Antibody Fv variants against 8-oxo-dGTP diphosphatase

A surface crowded with glutamates and interspersed with lysines and arginines poses a problem of charge: a binder must replace the water around these groups with suitable partners while limiting repulsion from their neighbours. The site studied here, on an alphaproteobacterial 8-oxo-dGTP diphosphatase, was such a surface. All structures and binding effects below were inferred by computation, and none was observed in an experiment.

Target sequence: MQITDPKNIKTVVCIALVNEDDHILLCQRPPKKHLSGLWEFPGGKVEKGETPENAVIREVKEELNIDISQKCIAPLTFTEFDYKNFYLLLLLYVCRKWEGEPQSMENNLLKWVKPNMLRKYKMPPADDALIYSIQDLF

Starting Fv: VH: QVQLVQSGAEVKKPGASVKVSCKAFGYTFTVKFIHWVRQAPGQGLEWVGWIDPDTGDTNYAQKFQGRVTMTRDTSISTAYMELSRLRSDDTAVYYCARRSSRYDYLDIWGQGTMVTVSS VL: DIQMTQSPSSVSASVGDRVTIACRASESILEALNWYQQRPGKAPQLLIYAADLLGSGVPSRFSGSGSGTDFTLTINSLQPEDFATYYCQQSFDNPWTFGGGTKLEIK

Structure prediction before any mutation:
């Protein structure tokens, strides 16, 4: 097996938080001038020395002020994008149990969305690619 | 009411160390990274590094590796930056700032701590 | 490390003018570009994040644009309180890096 010099890989995590009504939490970006903000799954970059699971736990605490146990999250799927100077690896986790109530900690709007309605929310291409896998859970 | 309050100005001799404190108010201290940024008189902003207050993990700019130590005391919601073997070109205002997790920007800055290194 | 190049280093303008400030990254940072304002004697304050999103409480006369390597901060209808130094900063990779700053002076 030959190893070539790969692009820098940037790992990003996100999470499908599923509540008791089987709704998924989306966060809205602030709007740009005349355009509505895109909707995203909660998440963020994995930092140096951090595992992806710890990154998702940290991100939901920082963004939503909820506590998630590592035992309560599960990897679901991933997607990839090949940019000019780096390679994006987006990892999706799922979680049905946490402590606390999600709050907007980042001045963004939050909305609980039925799985079959996810496609009505405009999302970045990477997040949009995850919808089928999330919907298959129901 | 979210704010970061830093310790007061320091005057040090070359070769000494300085420890600057940064106390957080109005939010849960452990949920957001603290970054340190310095500014020499009349100069621009220079990133020193960050600390994760929850784990104590750090990341330092290469220029400061081996001379800077970032720590925290979660019981008093305070982050610290210690810079050792001070030189005259370490004279600067040192800022702590809180990182937003979603878009990675510095949303709340401390007032700054002037550190003067002179013989 | 990602170098951030800011231009111009200083600019003089009158109240009511439109001012633009450029920032260039040495490699693509997508939209991970922030702008800060620093008034004399004060700590920096966030203006723009993610290239074009306004910080909380920031007046709409400020706007950002760009993606990849080339970014612009625009101030429409310049006000006396906009006298300050402006810094761009990338948050794409550690170490985080700042542009050299642009000092805006009001004529």
């Amino acid at each position: 097996m030959q190893i070539t010099d790969p692009k820098n890989i940037k790992t990003v995590v996100c999470i499908a938080l599923v509540n008791e009504d089987d709704h998924i939490l989306l966060c809205q970006r602030p709007p740009k001038k005349h355009l509505s903000g895109l909707w995203e799954f909660p998440g963020g970059k994995v930092e140096k020395g951090e595992t992806p699971e710890n990154a998702v736990i940290r991100e939901v605490k920082e963004e939503l002020n909820i506590d998630i146990s590592q035992k309560c999250i599960a990897p679901l799927t991933f997607t990839e994008f090949d940019y000019k100077n780096f390679y994006l690896l987006l990892l999706l986790y799922v979680c049905r149990k946490w402590e606390g109530e999600p709050q907007s900690m980042e001045n963004n709007l939050l909305k609980w969305v039925k799985p079959n309605m996810l496609r009505k929310y405009k999302m970045p291409p990477a997040d949009d690619a995850l919808i089928y896998s999330i919907q298959d859970l129901f | 009411q979210v704010q970061l309050v830093q310790s007061g100005a320091e005057v040090k001799k070359p070769g000494a160390s300085v420890k600057v404190s940064c106390k957080a108010f109005g939010y849960t201290f452990t949920v957001k990274f603290i970054h340190w940024v310095r500014q020499a008189p009349g100069q621009g902003l220079e990133w020193v590094g960050w600390i994760d207050p929850d784990t104590g993990d750090t990341n330092y700019a290469q220029k400061f590796q081996g001379r800077v130590t970032m720590t925290r005391d979660t019981s008093i919601s305070t982050a610290y930056m210690e810079l050792s073997r001070l030189r005259s070109d370490d004279t600067a205002v040192y800022y702590c700032a809180r990182r937003s997790s979603r878009y990675d920007y510095l949303d709340i800055w401390g007032q700054g701590t002037m550190v003067t290194v002179s013989s | 490390d990602i170098q951030m190049t800011q231009s111009p280093s200083s600019v003089s303008a009158s109240v009511g003018d439109r001012v633009t400030i450029a920032c260039r990254a040495s490699e693509s940072i997508l939209e991970a570009l922030n702008w800060y304002q620093q008034r004399p004697g004060k700590a920096p304050q966030l203006l723009i994040y993610a290239a074009d999103l306004l910080g909380s409480g920031v007046p709409s006369r400020f706007s950002g644009s760009g993606s990849g390597t080339d970014f612009t901060l625009t101030i429409n209808s310049l006000q006396p309180e906009d006298f300050a130094t402006y810094y761009c900063q990338q948050s794409f990779d550690n170490p985080w890096t700042f542009g050299g700053g642009t000092k805006l002076e009001i004529k």

Binder residues are marked heavy or light and numbered sequentially along each chain. Each variant was made from, and compared with, the best design so far, called the incumbent.

1. Heavy S101Y with heavy R102K underperformed in silico. Heavy S101 had hydrogen-bonded to target E59 and E62, while heavy R102 had formed salt bridges with target E40 and E63. The variant could not be placed reliably. Tyrosine may have been too bulky, or lysine less able than arginine to span two carboxylates.

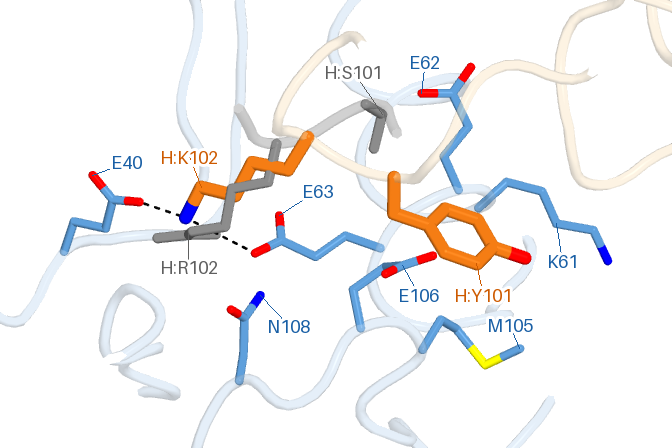
Heavy S101Y and R102K near target E40, E62 and E63, with old side chains gray, new ones orange and target residues blue. Dashes in these pictures mark polar contacts in a single prediction; the discussion ignores those that don't recur across predictions.

2. Heavy S100N and light F92Y together had a negative predicted effect. Heavy S100 had hydrogen-bonded to target E106, and the light F92 ring had rested against target K10 and F86. With no dependable model of the new contacts, neither edit could be singled out.

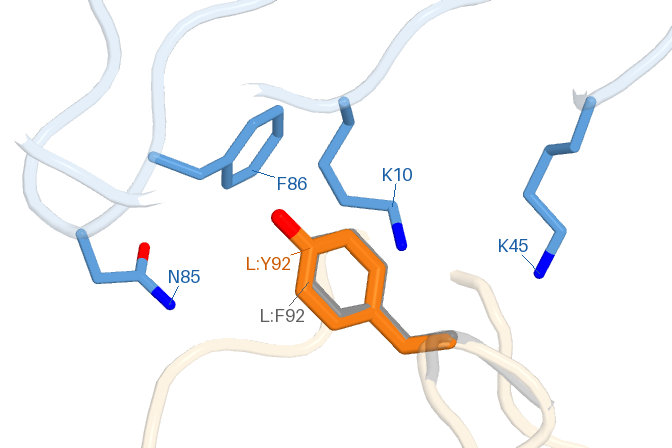
Light F92Y, overlaid on the earlier design's pose, near target K10, K45 and F86.

3. With heavy D57N, predicted affinity rose sharply, and this variant became the incumbent. The CDR-H2 aspartate had made no steady contact, and the asparagine only grazed target G49. Elsewhere, heavy Y103 gained contact with target P30. The benefit plausibly came from removing a negative charge near the target loop carrying E47 and E50, while keeping a polar group of similar size.

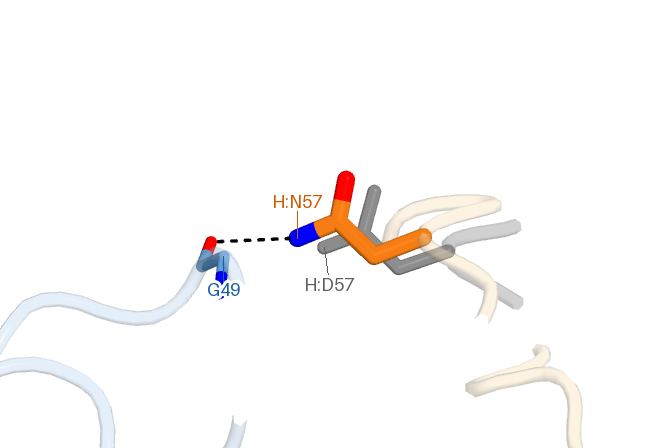
Heavy D57N beside target G49.

4. Light F92I plus light D93L lowered predicted affinity steeply. In CDR-L3, light F92 had lain against target K10 and F86, its backbone hydrogen-bonding to target K10 and K45, and light D93 had paired with target K10. The new geometry was uncertain, but aliphatic side chains could supply neither the ring nor the salt bridge.

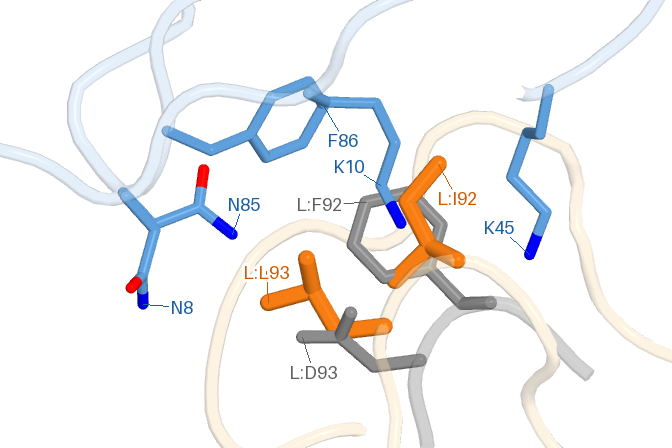
Light F92I and D93L near target K10, K45 and F86.

5. For heavy R102V with heavy Y105T, the predicted effect was negative. Valine touched target E63, E106 and N108 but gave up the arginine's salt bridges to target E40 and E63. Heavy position 105 had no steady contact before or after, so the lost charge was the likelier cause, although an effect on CDR-H3 shape remained possible.

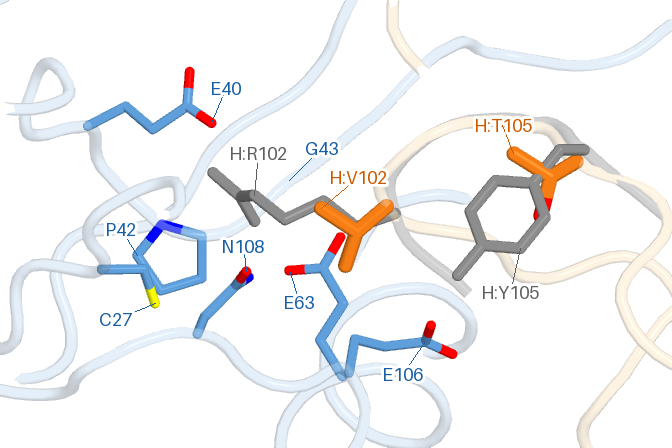
Heavy R102V and Y105T with target E40, E63, E106 and N108.

6. The pair heavy F33K and heavy R102H underperformed by a wide margin in silico. Heavy F33 had lain against target E47 and R58, and heavy R102 had bridged target E40 and E63. No reliable arrangement emerged. Histidine, shorter and mostly neutral, probably served those glutamates poorly, and lysine may have been repelled by target R58.

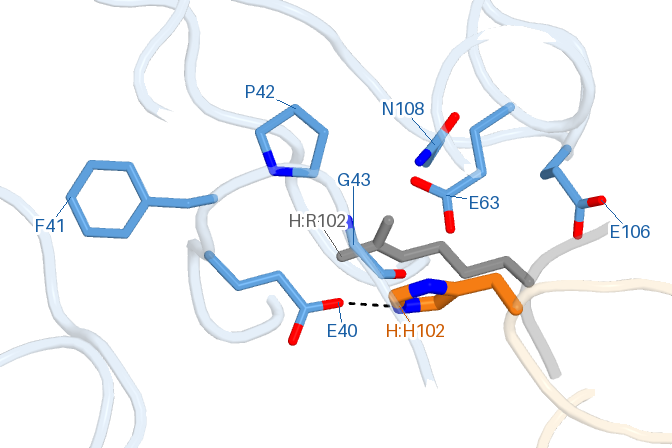
Heavy R102H near target E40, E63 and E106.

7. Heavy K32Y, alone, made predicted affinity fall sharply. Both lysine and tyrosine at this CDR-H1 position only brushed target E62. A positive charge was lost near an acidic patch, but the contacts did not explain so large a drop.

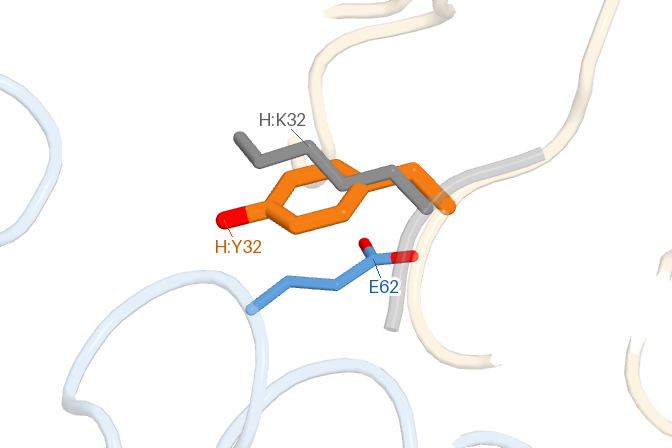
Heavy K32Y beside target E62.

8. When heavy S100E was combined with heavy S101A, predicted affinity fell. The new glutamate sat against target E106, bringing like charges together. Alanine kept contact with target E62 but lost the serine's hydrogen bond to target E106. Either change could have outweighed a hydrogen bond gained between light E27 and target N85.

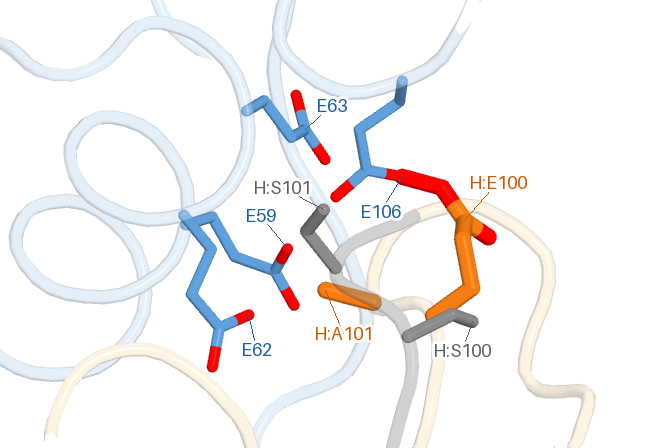
Heavy S100E and S101A near target E59, E62, E63 and E106.

9. Heavy S100I with light L53I outperformed the incumbent in silico, and both edits were carried forward. Heavy I100 made only glancing contact with target E62 and E106, while light I53 kept contact with target P30 and lost it with target K32. Nearby, heavy K32 gained a salt bridge to target E62, and heavy S101 shifted its hydrogen bonding from target E106 to E62. The benefit may therefore have come indirectly, through repositioned neighbours.

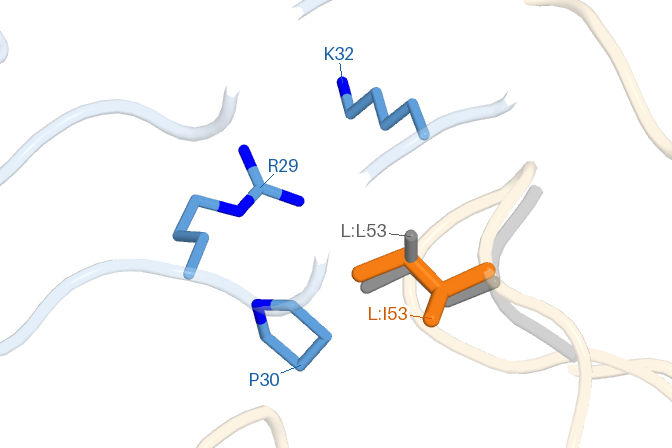
Light L53I near target R29, P30 and K32.

10. Heavy S101T and light L30I gave a negative predicted effect. Threonine kept the hydrogen bonds to target E62 and added one to target E59. In CDR-L1, leucine had touched target Y83 and F86, whereas isoleucine reached only the latter. The loss of hydrophobic contact may have mattered more, but the edits were not separated.

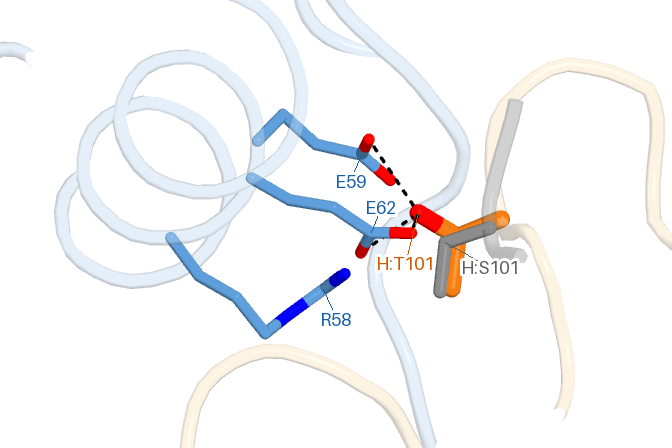
Heavy S101T near target R58, E59 and E62.

11. With heavy K32Y and light E31T together, predicted affinity rose, making this variant the incumbent. Tyrosine lay against target E62 without the lysine's salt bridge, and heavy V31 gained contact with the same glutamate. Light E31 had skimmed target R29, and threonine found no steady partner. Since heavy K32Y alone had fared much worse in variant 7, the difference presumably lay in light E31T or in the edits inherited from variant 9. The contacts did not settle which.

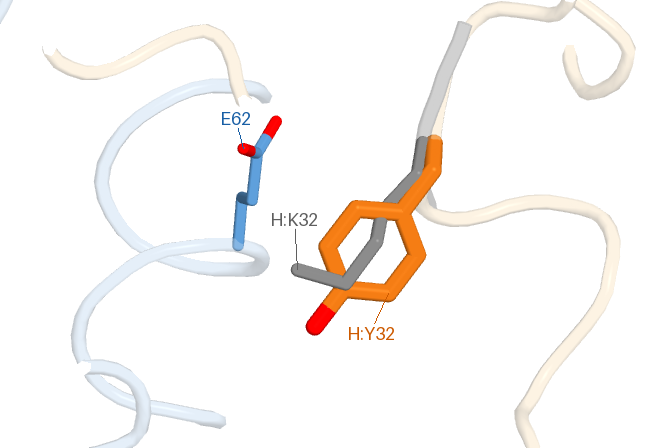
Heavy K32Y next to target E62.

12. Heavy W50D with heavy D104K had a strongly negative predicted effect. Heavy W50 had rested against target E47, and heavy D104 had formed a salt bridge with target K45, despite lying near target E47. The variant's placement was unresolved, but each edit risked repulsion: aspartate facing target E47, and lysine facing target K45.

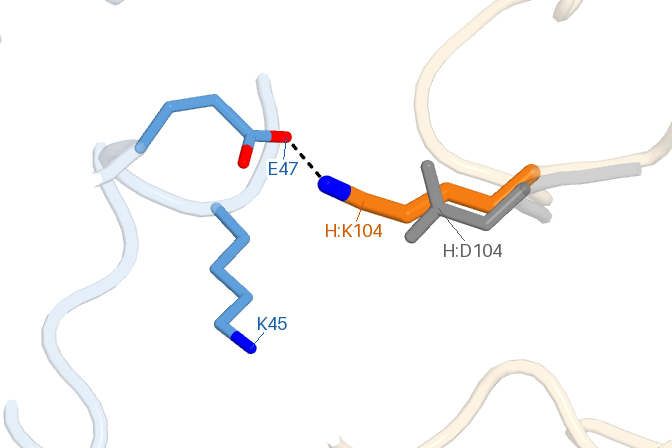
Heavy D104K near target K45 and E47.

13. Light I53L left predicted affinity essentially unchanged, so the incumbent kept isoleucine. Both isomers sat against target P30. This indifference suggested that heavy S100I had been the more useful edit in variant 9.

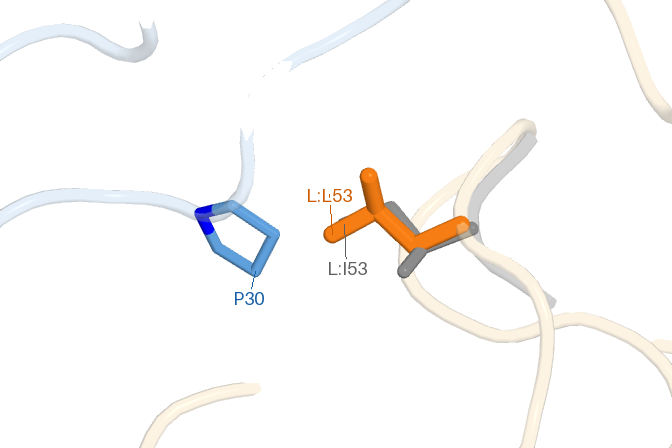
Light I53L beside target P30.

14. Heavy V31Y combined with heavy R99N greatly underperformed in silico. Heavy V31 had fitted against target K61 and E62, and heavy R99 had formed a salt bridge with target E47 while lying near target R58. The new contacts could not be assigned. Crowding by tyrosine and loss of the ion pair were both plausible causes.

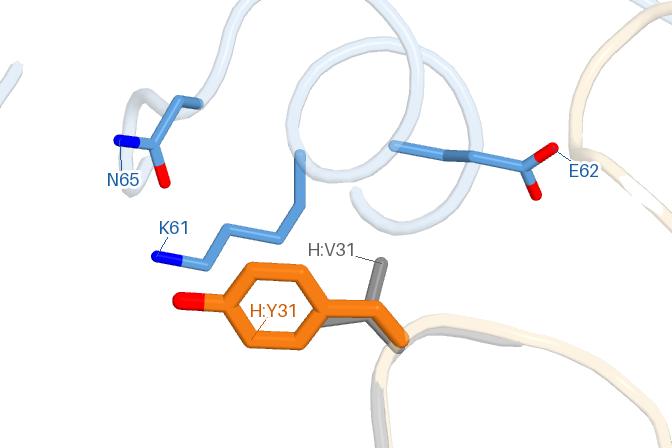
Heavy V31Y, overlaid on the earlier design's pose, near target K61, E62 and N65.

15. For light S28R, the predicted effect was neutral, and the incumbent stood. Both residues hydrogen-bonded to target N85 through the backbone, which probably explained why the side chain mattered little.

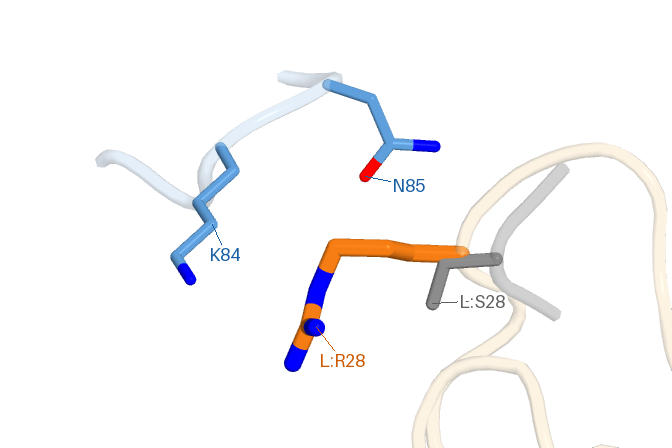
Light S28R near target K84 and N85.

The best design overall was variant 11, which far outperformed the start in silico. It carried heavy K32Y, D57N and S100I, with light E31T and L53I.

Final Fv: VH: QVQLVQSGAEVKKPGASVKVSCKAFGYTFTVYFIHWVRQAPGQGLEWVGWIDPDTGNTNYAQKFQGRVTMTRDTSISTAYMELSRLRSDDTAVYYCARRISRYDYLDIWGQGTMVTVSS VL: DIQMTQSPSSVSASVGDRVTIACRASESILTALNWYQQRPGKAPQLLIYAADILGSGVPSRFSGSGSGTDFTLTINSLQPEDFATYYCQQSFDNPWTFGGGTKLEIK

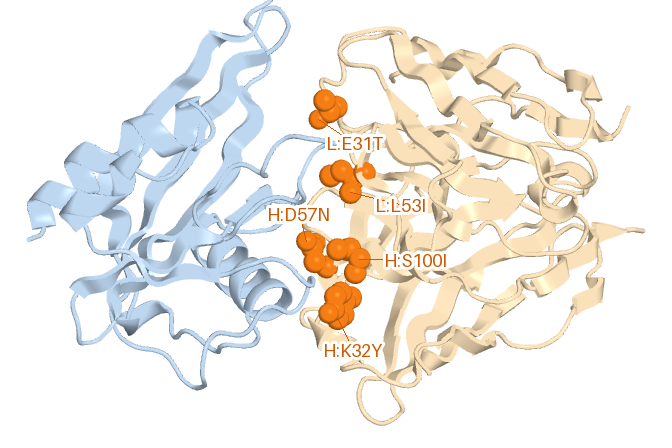
The final complex, with the target pale blue, the binder pale orange and side chains that differ from the start as orange spheres.

The predictions favored a CDR-H3 whose charges matched their local partners: heavy R102 for target E40 and E63, heavy R99 for target E47, and heavy D104 for target K45. Light D93 and light D52 likewise met target K10 and K32. Around these pairs, the favored design kept aromatic rings at heavy 33, heavy 50 and light 92, leucine at light 30, and compact residues at heavy 31 and 101. These preferences rested on modelled contacts and paired edits, so individual contributions remained uncertain.

The clearest single preference was for neutral asparagine over aspartate at heavy 57, which in the final model hydrogen-bonded to the backbone of target K48. Isoleucine appeared to suit heavy 100, tyrosine at heavy 32 depended on context, and light 28 and 53 tolerated the alternatives tried. The predictions generally disfavored adding acidic side chains beside the target's glutamates, replacing heavy R102, or stripping the ring and negative charge from CDR-L3.